Student: The target is a carrier domain-containing protein from Bacillales: MSEQNIKEILRNIILEITEVEDLKDDENFVEDLGVDSMMTIEIVARIEKAFKIEVPESYLTQFTDLNQTYISVKEIMTK

The starting nanobody, numbered sequentially along its chain, is: QVQLQESGGGLVQPGGSLRLSCAASGTIISSIRMGWYRQAPGKERELVASIFSGGSIRYAESVEGRFTISRDNVKNTLYLQMNSLKPEDTAMYYCRDIRTGSWGQGTQVTVSS

Modelled complex:
């Protein structure tokens, strides 16, 4: 799976859950988009399903924006 | 082309109530995610309440039980009922079309001790 494909899958998950039309790569999920703990749980569940991975709890604090989420997902996938 | 105009701010004593309104044009607020944000002096802007297209509502922990977001689909207007106001609620309050990222100009709420 290409790096661009991974990032676009993540973008679409965020767009759907937050109901935004367009997402800048560095927009903060909490501060700019109002992602709360329940939305975070849904985001993680969709990521786990899309990439067939289990996201360790230690990574949840790193899902601050699309860029950091992408880096974290790549790290998880290579383990 | 989305335009959002807030009103209803003012000066109120602690424990008082205010109702903010946000008249919208260029968008149909019943079909999108709308929200209220606030920014206190020297602080970052924070989401206070949002209502999703399907009607689900989320509140910041600091205002839950005291503030109520609602919308009137006929008037295309978003509301924030603020009860039991505290000095820490003092801020500029902004309406936002969260789907497109468009902001209103804001309305000041001041809760004097």
């Amino acid at each position: 799976m290409s790096e661009q494909n991974i990032k676009e899958i993540l973008r679409n998950i965020i767009l759907e859950i937050t109901e935004v039309e367009d997402l800048k790569d560095d927009e903060n999920f909490v501060e700019d988009l109002g992602v709360d703990s329940m939305m975070t749980i849904e985001i993680v569940a969709r990521i786990e399903k899309a990439f067939k991975i289990e996201v360790p709890e230690s990574y949840l604090t790193q899902f601050t924006d699309l860029n950091q989420t992408y880096i974290s997902v790549k790290e998880i996938m290579t383990k | 082309q989305v335009q959002l105009q807030e009103s209803g701010g003012g000066l109120v004593q602690p424990g008082g109530s205010l109702r903010l309104s946000c008249a919208a044009s260029g968008t149909i607020i019943s079909s999108i995610r709308m929200g209220w944000y606030r920014q206190a002096p020297g602080k970052e802007r924070e989401l206070v309440a949002s209502i999703f297209s399907g009607g689900s509502i989320r509140y910041a922990e600091s205002v839950e039980g005291r503030f109520t977001i609602s919308r009137d689909n006929v008037k295309n207007t978003l509301y924030l009922q603020m009860n039991s106001l505290k000095p820490e609620d003092t801020a500029m309050y902004y309406c936002r079309d969260i789907r497109t990222g468009s902001w209103g100009q804001g309305t000041q709420v001041t809760v004097s001790s």

Tutor: All structures and outcomes here are computed predictions about the interface, not measurements.

Student: How does R99S affect recognition? The binder's CDR3 Arg99 packs against target Glu21, forming a salt bridge and a backbone hydrogen bond.

Tutor: Predicted recognition looks essentially the same, so the starting sequence remains the working design. Serine loses the salt bridge but keeps the other contacts and hydrogen-bonds to target Glu19's backbone, which may compensate.

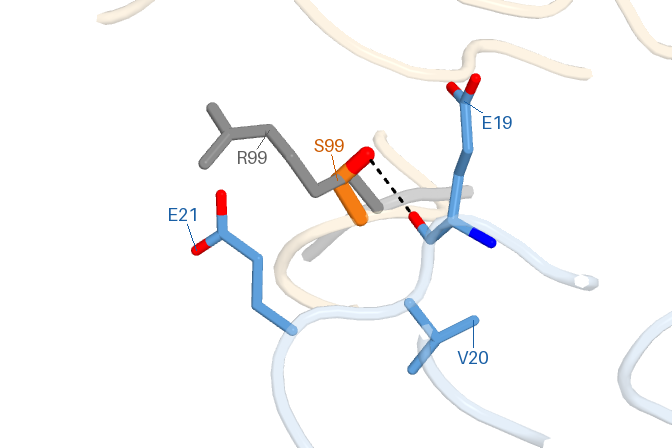
R99S, with the old side chain gray, the new one orange, and target Glu19, Val20 and Glu21 blue. Only one of the repeated predictions is pictured each time, with dashes for its possible hydrogen bonds; the text counts only contacts that most of the models share.

Student: Is S53R worth pursuing? The binder's CDR2 Ser53 hydrogen-bonds to target Glu19 through both backbone and side chain.

Tutor: No, it is predicted to bind worse, with no reliable placement. Despite its complementary charge, arginine is probably too long to reproduce serine's close hydrogen bonding.

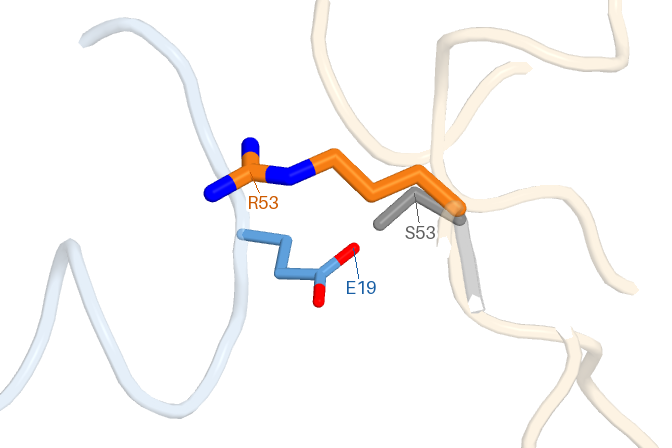
S53R beside target Glu19.

Student: Do S53D and R58G together tighten or loosen the complex? Ser53 holds target Glu19, and the binder's CDR2 Arg58 forms a salt bridge with target Asp36.

Tutor: They loosen the modelled complex greatly, leaving its arrangement uncertain. Aspartate may repel Glu19, and glycine cannot form the salt bridge, but their effects can't be separated.

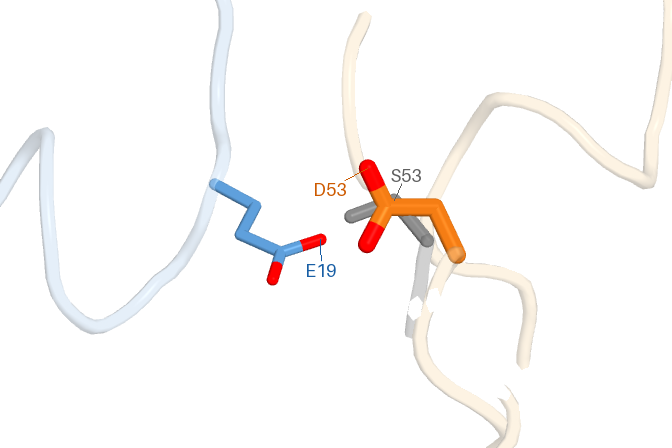
S53D beside target Glu19.

Student: What does R99L do to recognition, replacing the arginine paired with target Glu21?

Tutor: Predicted recognition suffers badly, and no dependable binding mode emerges. Serine also lacks the charge, so the likelier problem is a greasy side chain against an acidic loop.

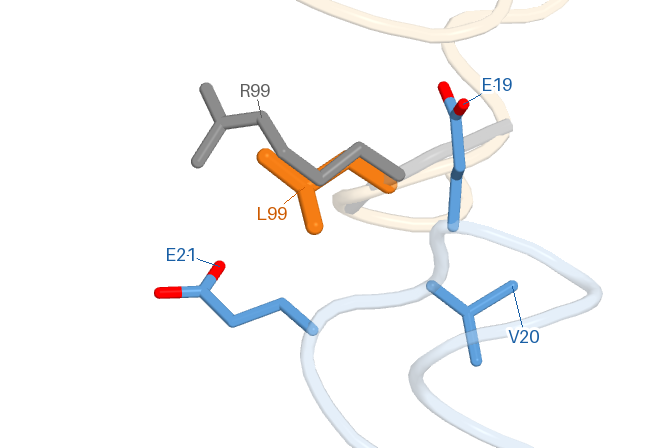
R99L overlaid on the working design's pose, near target Glu19, Val20 and Glu21.

Student: Is F52H a useful candidate? The binder's CDR2 Phe52 rests against target Glu19 and Met39.

Tutor: No, expected binding is far worse, and the binder's position is unclear. The smaller, more polar ring probably covers the methionine less well.

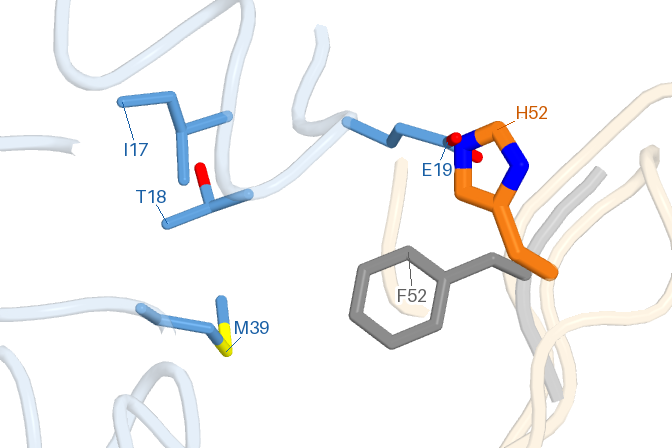
F52H overlaid on the working design's pose, near target Glu19 and Met39.

Student: Does R33L tighten or loosen things? The binder's CDR1 Arg33 lies against target Glu19 and hydrogen-bonds to the backbone of target Thr18 and Leu33.

Tutor: It loosens the predicted complex sharply, with no trustworthy pose. Leucine's side chain cannot donate hydrogen bonds, which presumably leaves those backbone oxygens without a partner.

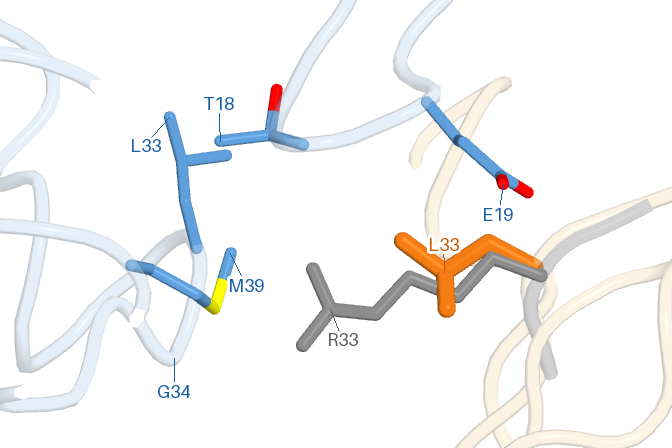
R33L overlaid on the working design's pose, near target Thr18, Glu19 and Leu33.

Student: How do I98L and R99F affect recognition? The binder's CDR3 Ile98 grazes target Thr18 and Val20, while Arg99 pairs with target Glu21.

Tutor: Modelled recognition suffers severely, and the placement is doubtful. Phenylalanine may repeat leucine's problem at 99, though either mutation could contribute.

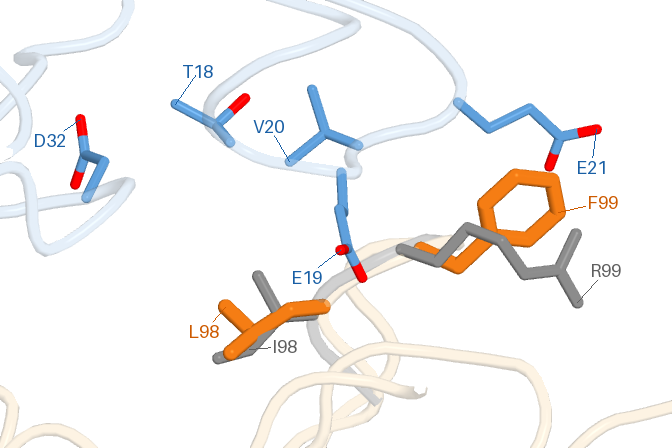
I98L and R99F overlaid on the working design's pose, near target Thr18, Val20 and Glu21.

Student: Is R99N worth pursuing, with an amide replacing the charge facing target Glu21?

Tutor: No, it is predicted to bind worse, without a convincing pose. Polarity alone seems insufficient; asparagine may lack both serine's compact fit and arginine's charge.

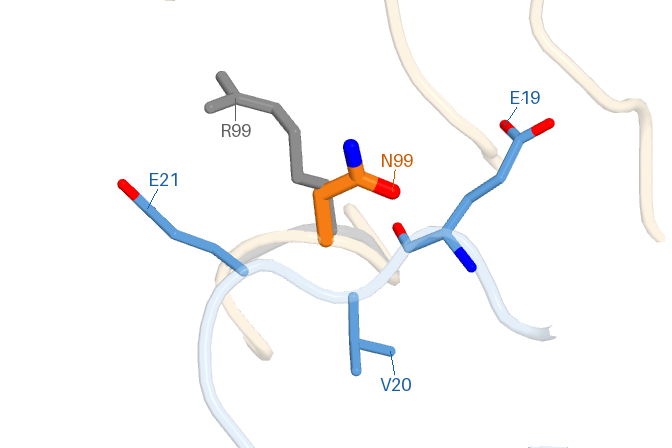
R99N overlaid on the working design's pose, near target Glu19, Val20 and Glu21.

Student: Do R99S and T100K together tighten or loosen the complex? Arg99 pairs with target Glu21, which the binder's neighbouring Thr100 only brushes.

Tutor: They tighten the modelled complex, and both enter the working design. Ser99 hydrogen-bonds to the backbone of target Glu19 and Glu21, Lys100 takes over the salt bridge, and binder Arg58 gains packing against target Met39. Since R99S alone is neutral, lysine likely supplies the gain.

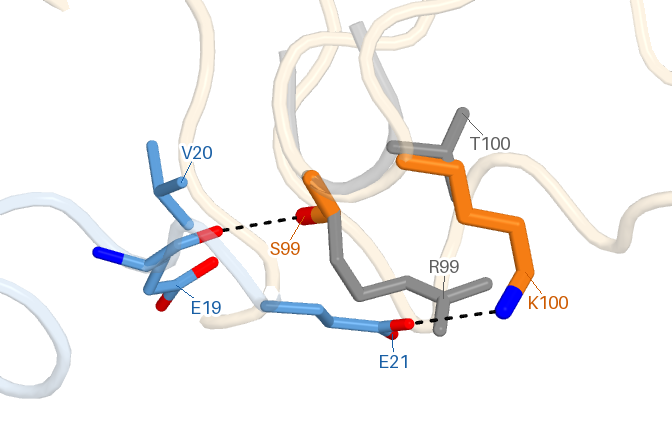
R99S and T100K beside target Glu19, Val20 and Glu21.

Student: What does I32V do to recognition? The binder's CDR1 Ile32 has only slight contact with target Glu19.

Tutor: Predicted recognition improves, so Val32 is carried forward. Valine touches Glu19 just as lightly, and Arg58 loses its Met39 packing, so the contacts don't explain the gain.

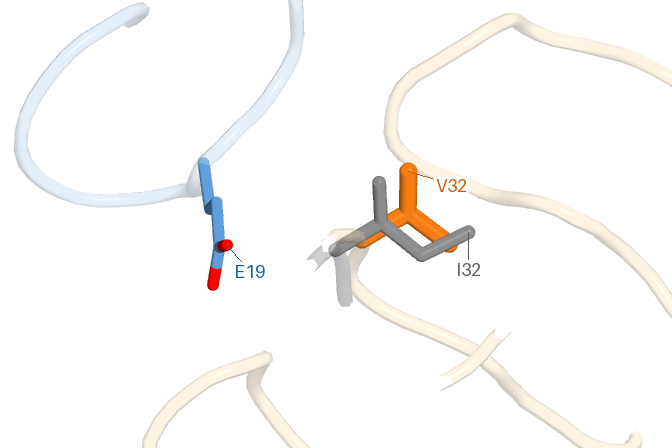
I32V near target Glu19.

Student: Is I98M worth pursuing? Ile98 now just skims target Val20.

Tutor: Yes, it is expected to bind better and joins the working design. Methionine lightly touches target Val20, Leu33 and Gly34. Binder Arg33 gains packing on target Met39, and Lys100 on Glu21, although hydrogen bonds from Arg33 to target Thr18 and from binder Tyr37 to target Asp32 disappear. The flexible side chain may let the interface settle more snugly.

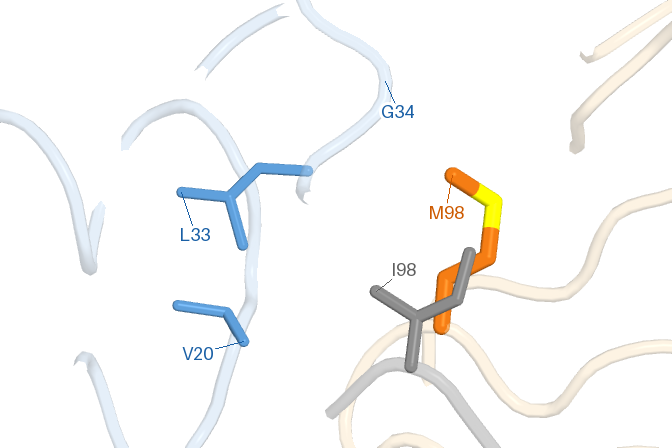
I98M beside target Val20, Leu33 and Gly34.

Student: Does R58K tighten or loosen the complex? Arg58 pairs with target Asp36 and now leans on target Met38.

Tutor: It loosens the computed complex greatly. Lysine keeps the salt bridge and packs against Asp36 and Met39, but binder Arg33 and Leu47 lose their contacts with target Gly34. Arginine's broad, flat tip may set the binder's position in a way charge alone cannot.

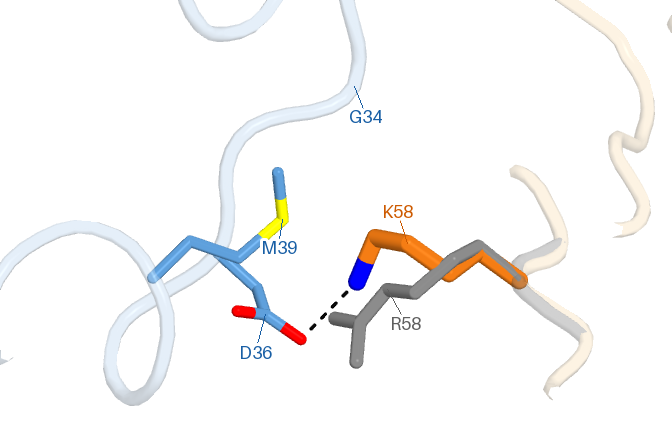
R58K near target Gly34, Asp36 and Met39, with the old binder overlaid on the new pose.

Student: How do R33H and S53Y affect recognition? Arg33 now contacts target Glu19, Met39 and the backbone of Leu33 and Gly34; Ser53 holds Glu19.

Tutor: Predicted recognition suffers badly, with no credible pose. Histidine may fall short of the backbone and tyrosine may crowd Glu19, but neither is tested alone.

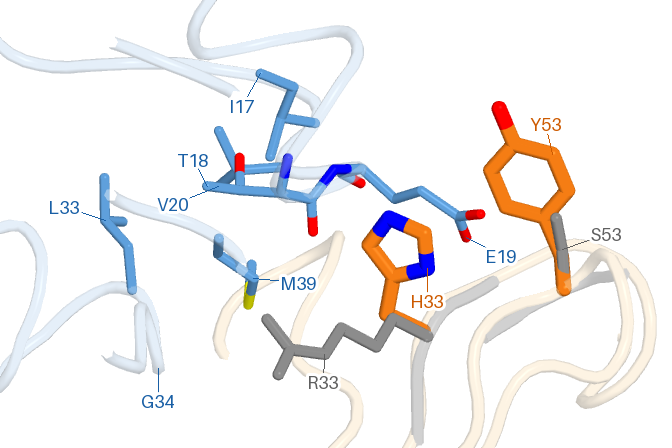
R33H and S53Y overlaid on the working design's pose, near target Glu19, Leu33, Gly34 and Met39.

Student: Is G54D worth pursuing? The binder's CDR2 Gly54 sits at the edge of target Glu19.

Tutor: No, predicted binding is far worse. Aspartate makes no lasting target contact, and binder Arg33 slips from target Gly34 and Met39 back toward Thr18. Repulsion from Glu19 or lost loop flexibility could be responsible.

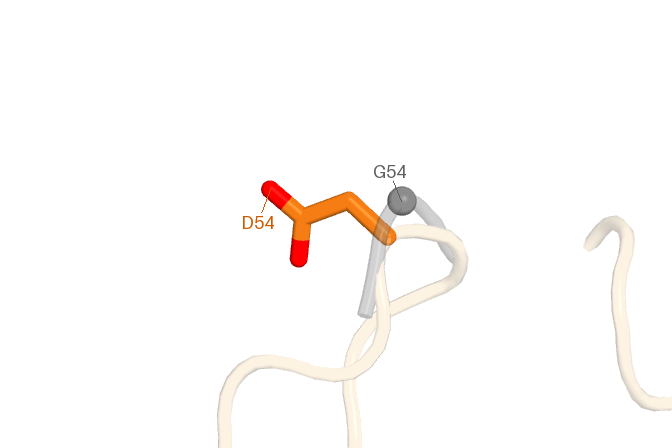
G54D, with no target residue close enough to show.

Student: Does R33S tighten or loosen things, given that Arg33 reaches the backbone of target Leu33 and Gly34?

Tutor: It loosens the modelled complex drastically, leaving the pose unresolved. Serine can donate a hydrogen bond but, like leucine, lacks the reach and charge that seem necessary here.

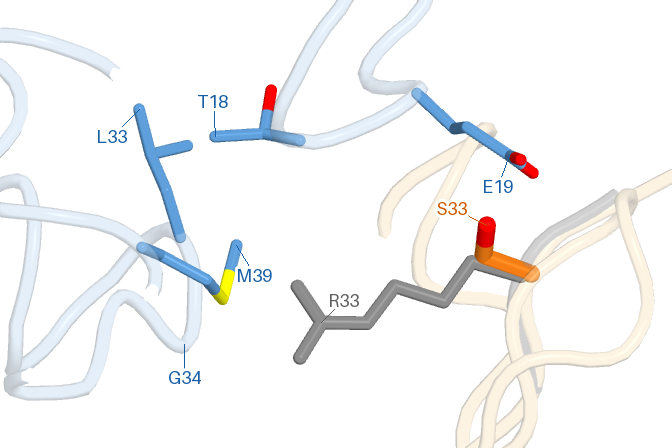
R33S overlaid on the working design's pose, near target Glu19, Leu33, Gly34 and Met39.

Student: What does S99W do to recognition? Ser99 nestles against the backbone of target Glu19 and Glu21.

Tutor: Predicted recognition suffers greatly, and no firm placement emerges. As with leucine, hydrophobic bulk probably disrupts the close pairing of the two backbones.

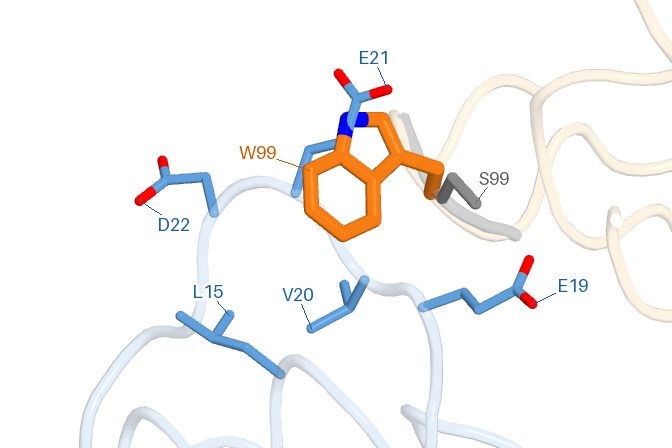
S99W overlaid on the working design's pose, near target Glu19, Val20 and Glu21.

Student: Is K100T worth pursuing? It restores threonine where Lys100 packs and pairs with target Glu21.

Tutor: No, expected binding is far worse, with an uncertain pose. With serine at 99, no positive charge remains to meet Glu21, which supports the inference that lysine matters.

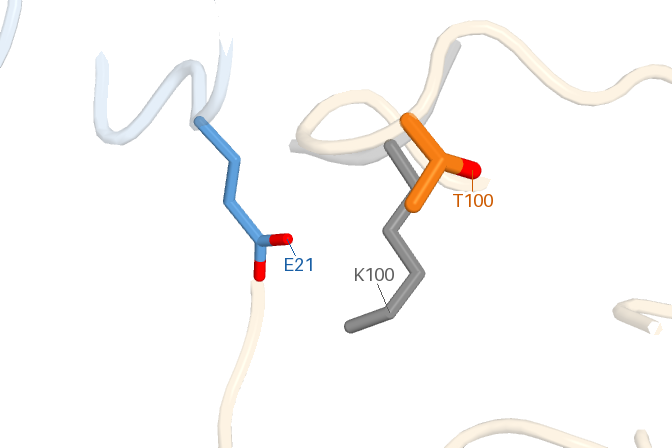
K100T overlaid on the working design's pose, near target Glu21.

Student: Does R96H tighten or loosen the complex? The binder's CDR3 Arg96 hydrogen-bonds to target Asp32's backbone.

Tutor: It loosens the predicted complex considerably. Histidine, probably too short, makes no consistent target contact, and binder Arg33, Arg58 and Lys100 each lose a packing contact.

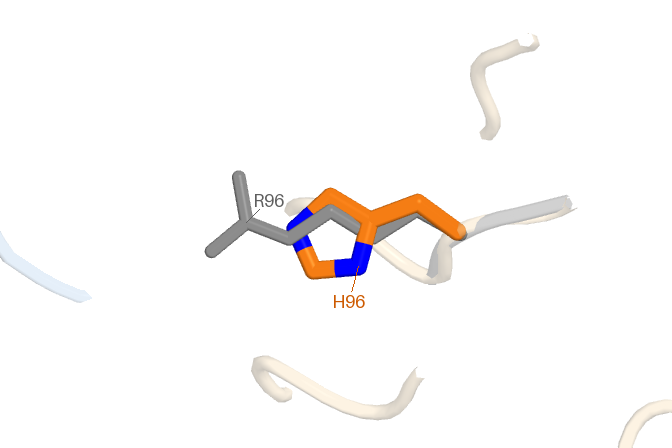
R96H, with the old binder overlaid on the new pose and no target residue close enough to show.

Student: How do S53G and M98S affect recognition? Ser53 holds target Glu19, and Met98 grazes target Val20, Leu33 and Gly34.

Tutor: Modelled recognition suffers severely, without a reliable pose. Losing the hydroxyl at 53, the nonpolar reach at 98, or both could explain it.

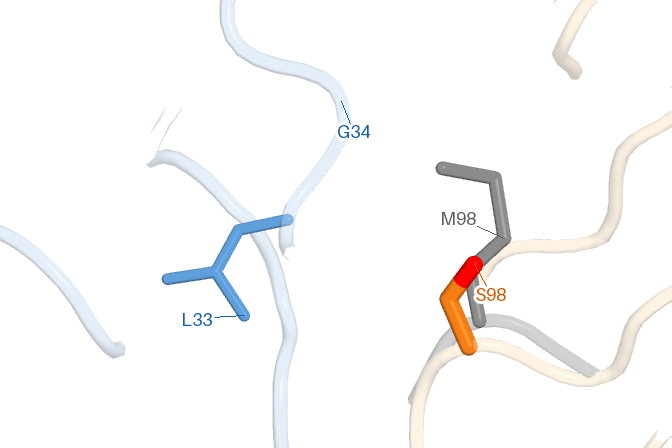
M98S overlaid on the working design's pose, near target Leu33 and Gly34.

Student: Which design comes out best overall?

Tutor: The one carrying I32V, I98M, R99S and T100K, which is predicted to bind far better than the start and has a confidently modelled interface: QVQLQESGGGLVQPGGSLRLSCAASGTIISSVRMGWYRQAPGKERELVASIFSGGSIRYAESVEGRFTISRDNVKNTLYLQMNSLKPEDTAMYYCRDMSKGSWGQGTQVTVSS

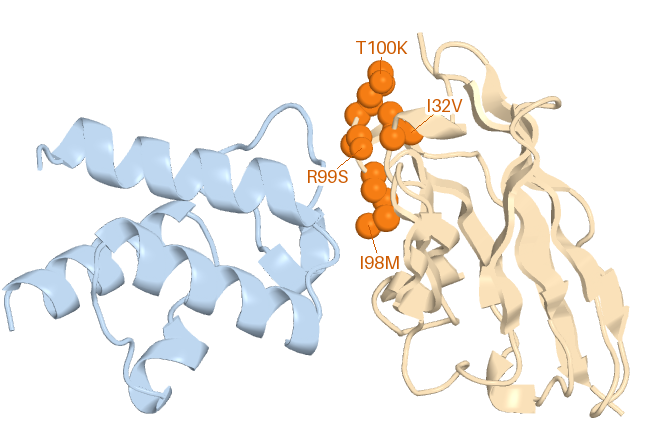
The final complex, with the target pale blue, the binder pale orange and mutated side chains as orange spheres.

Student: So what does this target want from a binder?

Tutor: The predictions favor long, positively charged side chains reaching its acidic loops and exposed backbone. On the binder, that means Arg33 for the backbone of target Leu33 and Gly34, Arg96 for Asp32's backbone, Arg58 for Asp36, and Lys100 for Glu21. Small serines at 53 and 99 hydrogen-bond closely to the target's Glu19 loop, while Phe52 covers target Met39. Met98 and Val32 are favored despite light contact, for less certain reasons.

The predictions disfavor replacing those three arginines, even with lysine at 58 or histidine at 96. They also argue against a polar ring at 52, hydrophobic bulk at 99, and an acid at 54. Charge appears to need the right shape and position, since arginine at 53 fares worse even beside a glutamate.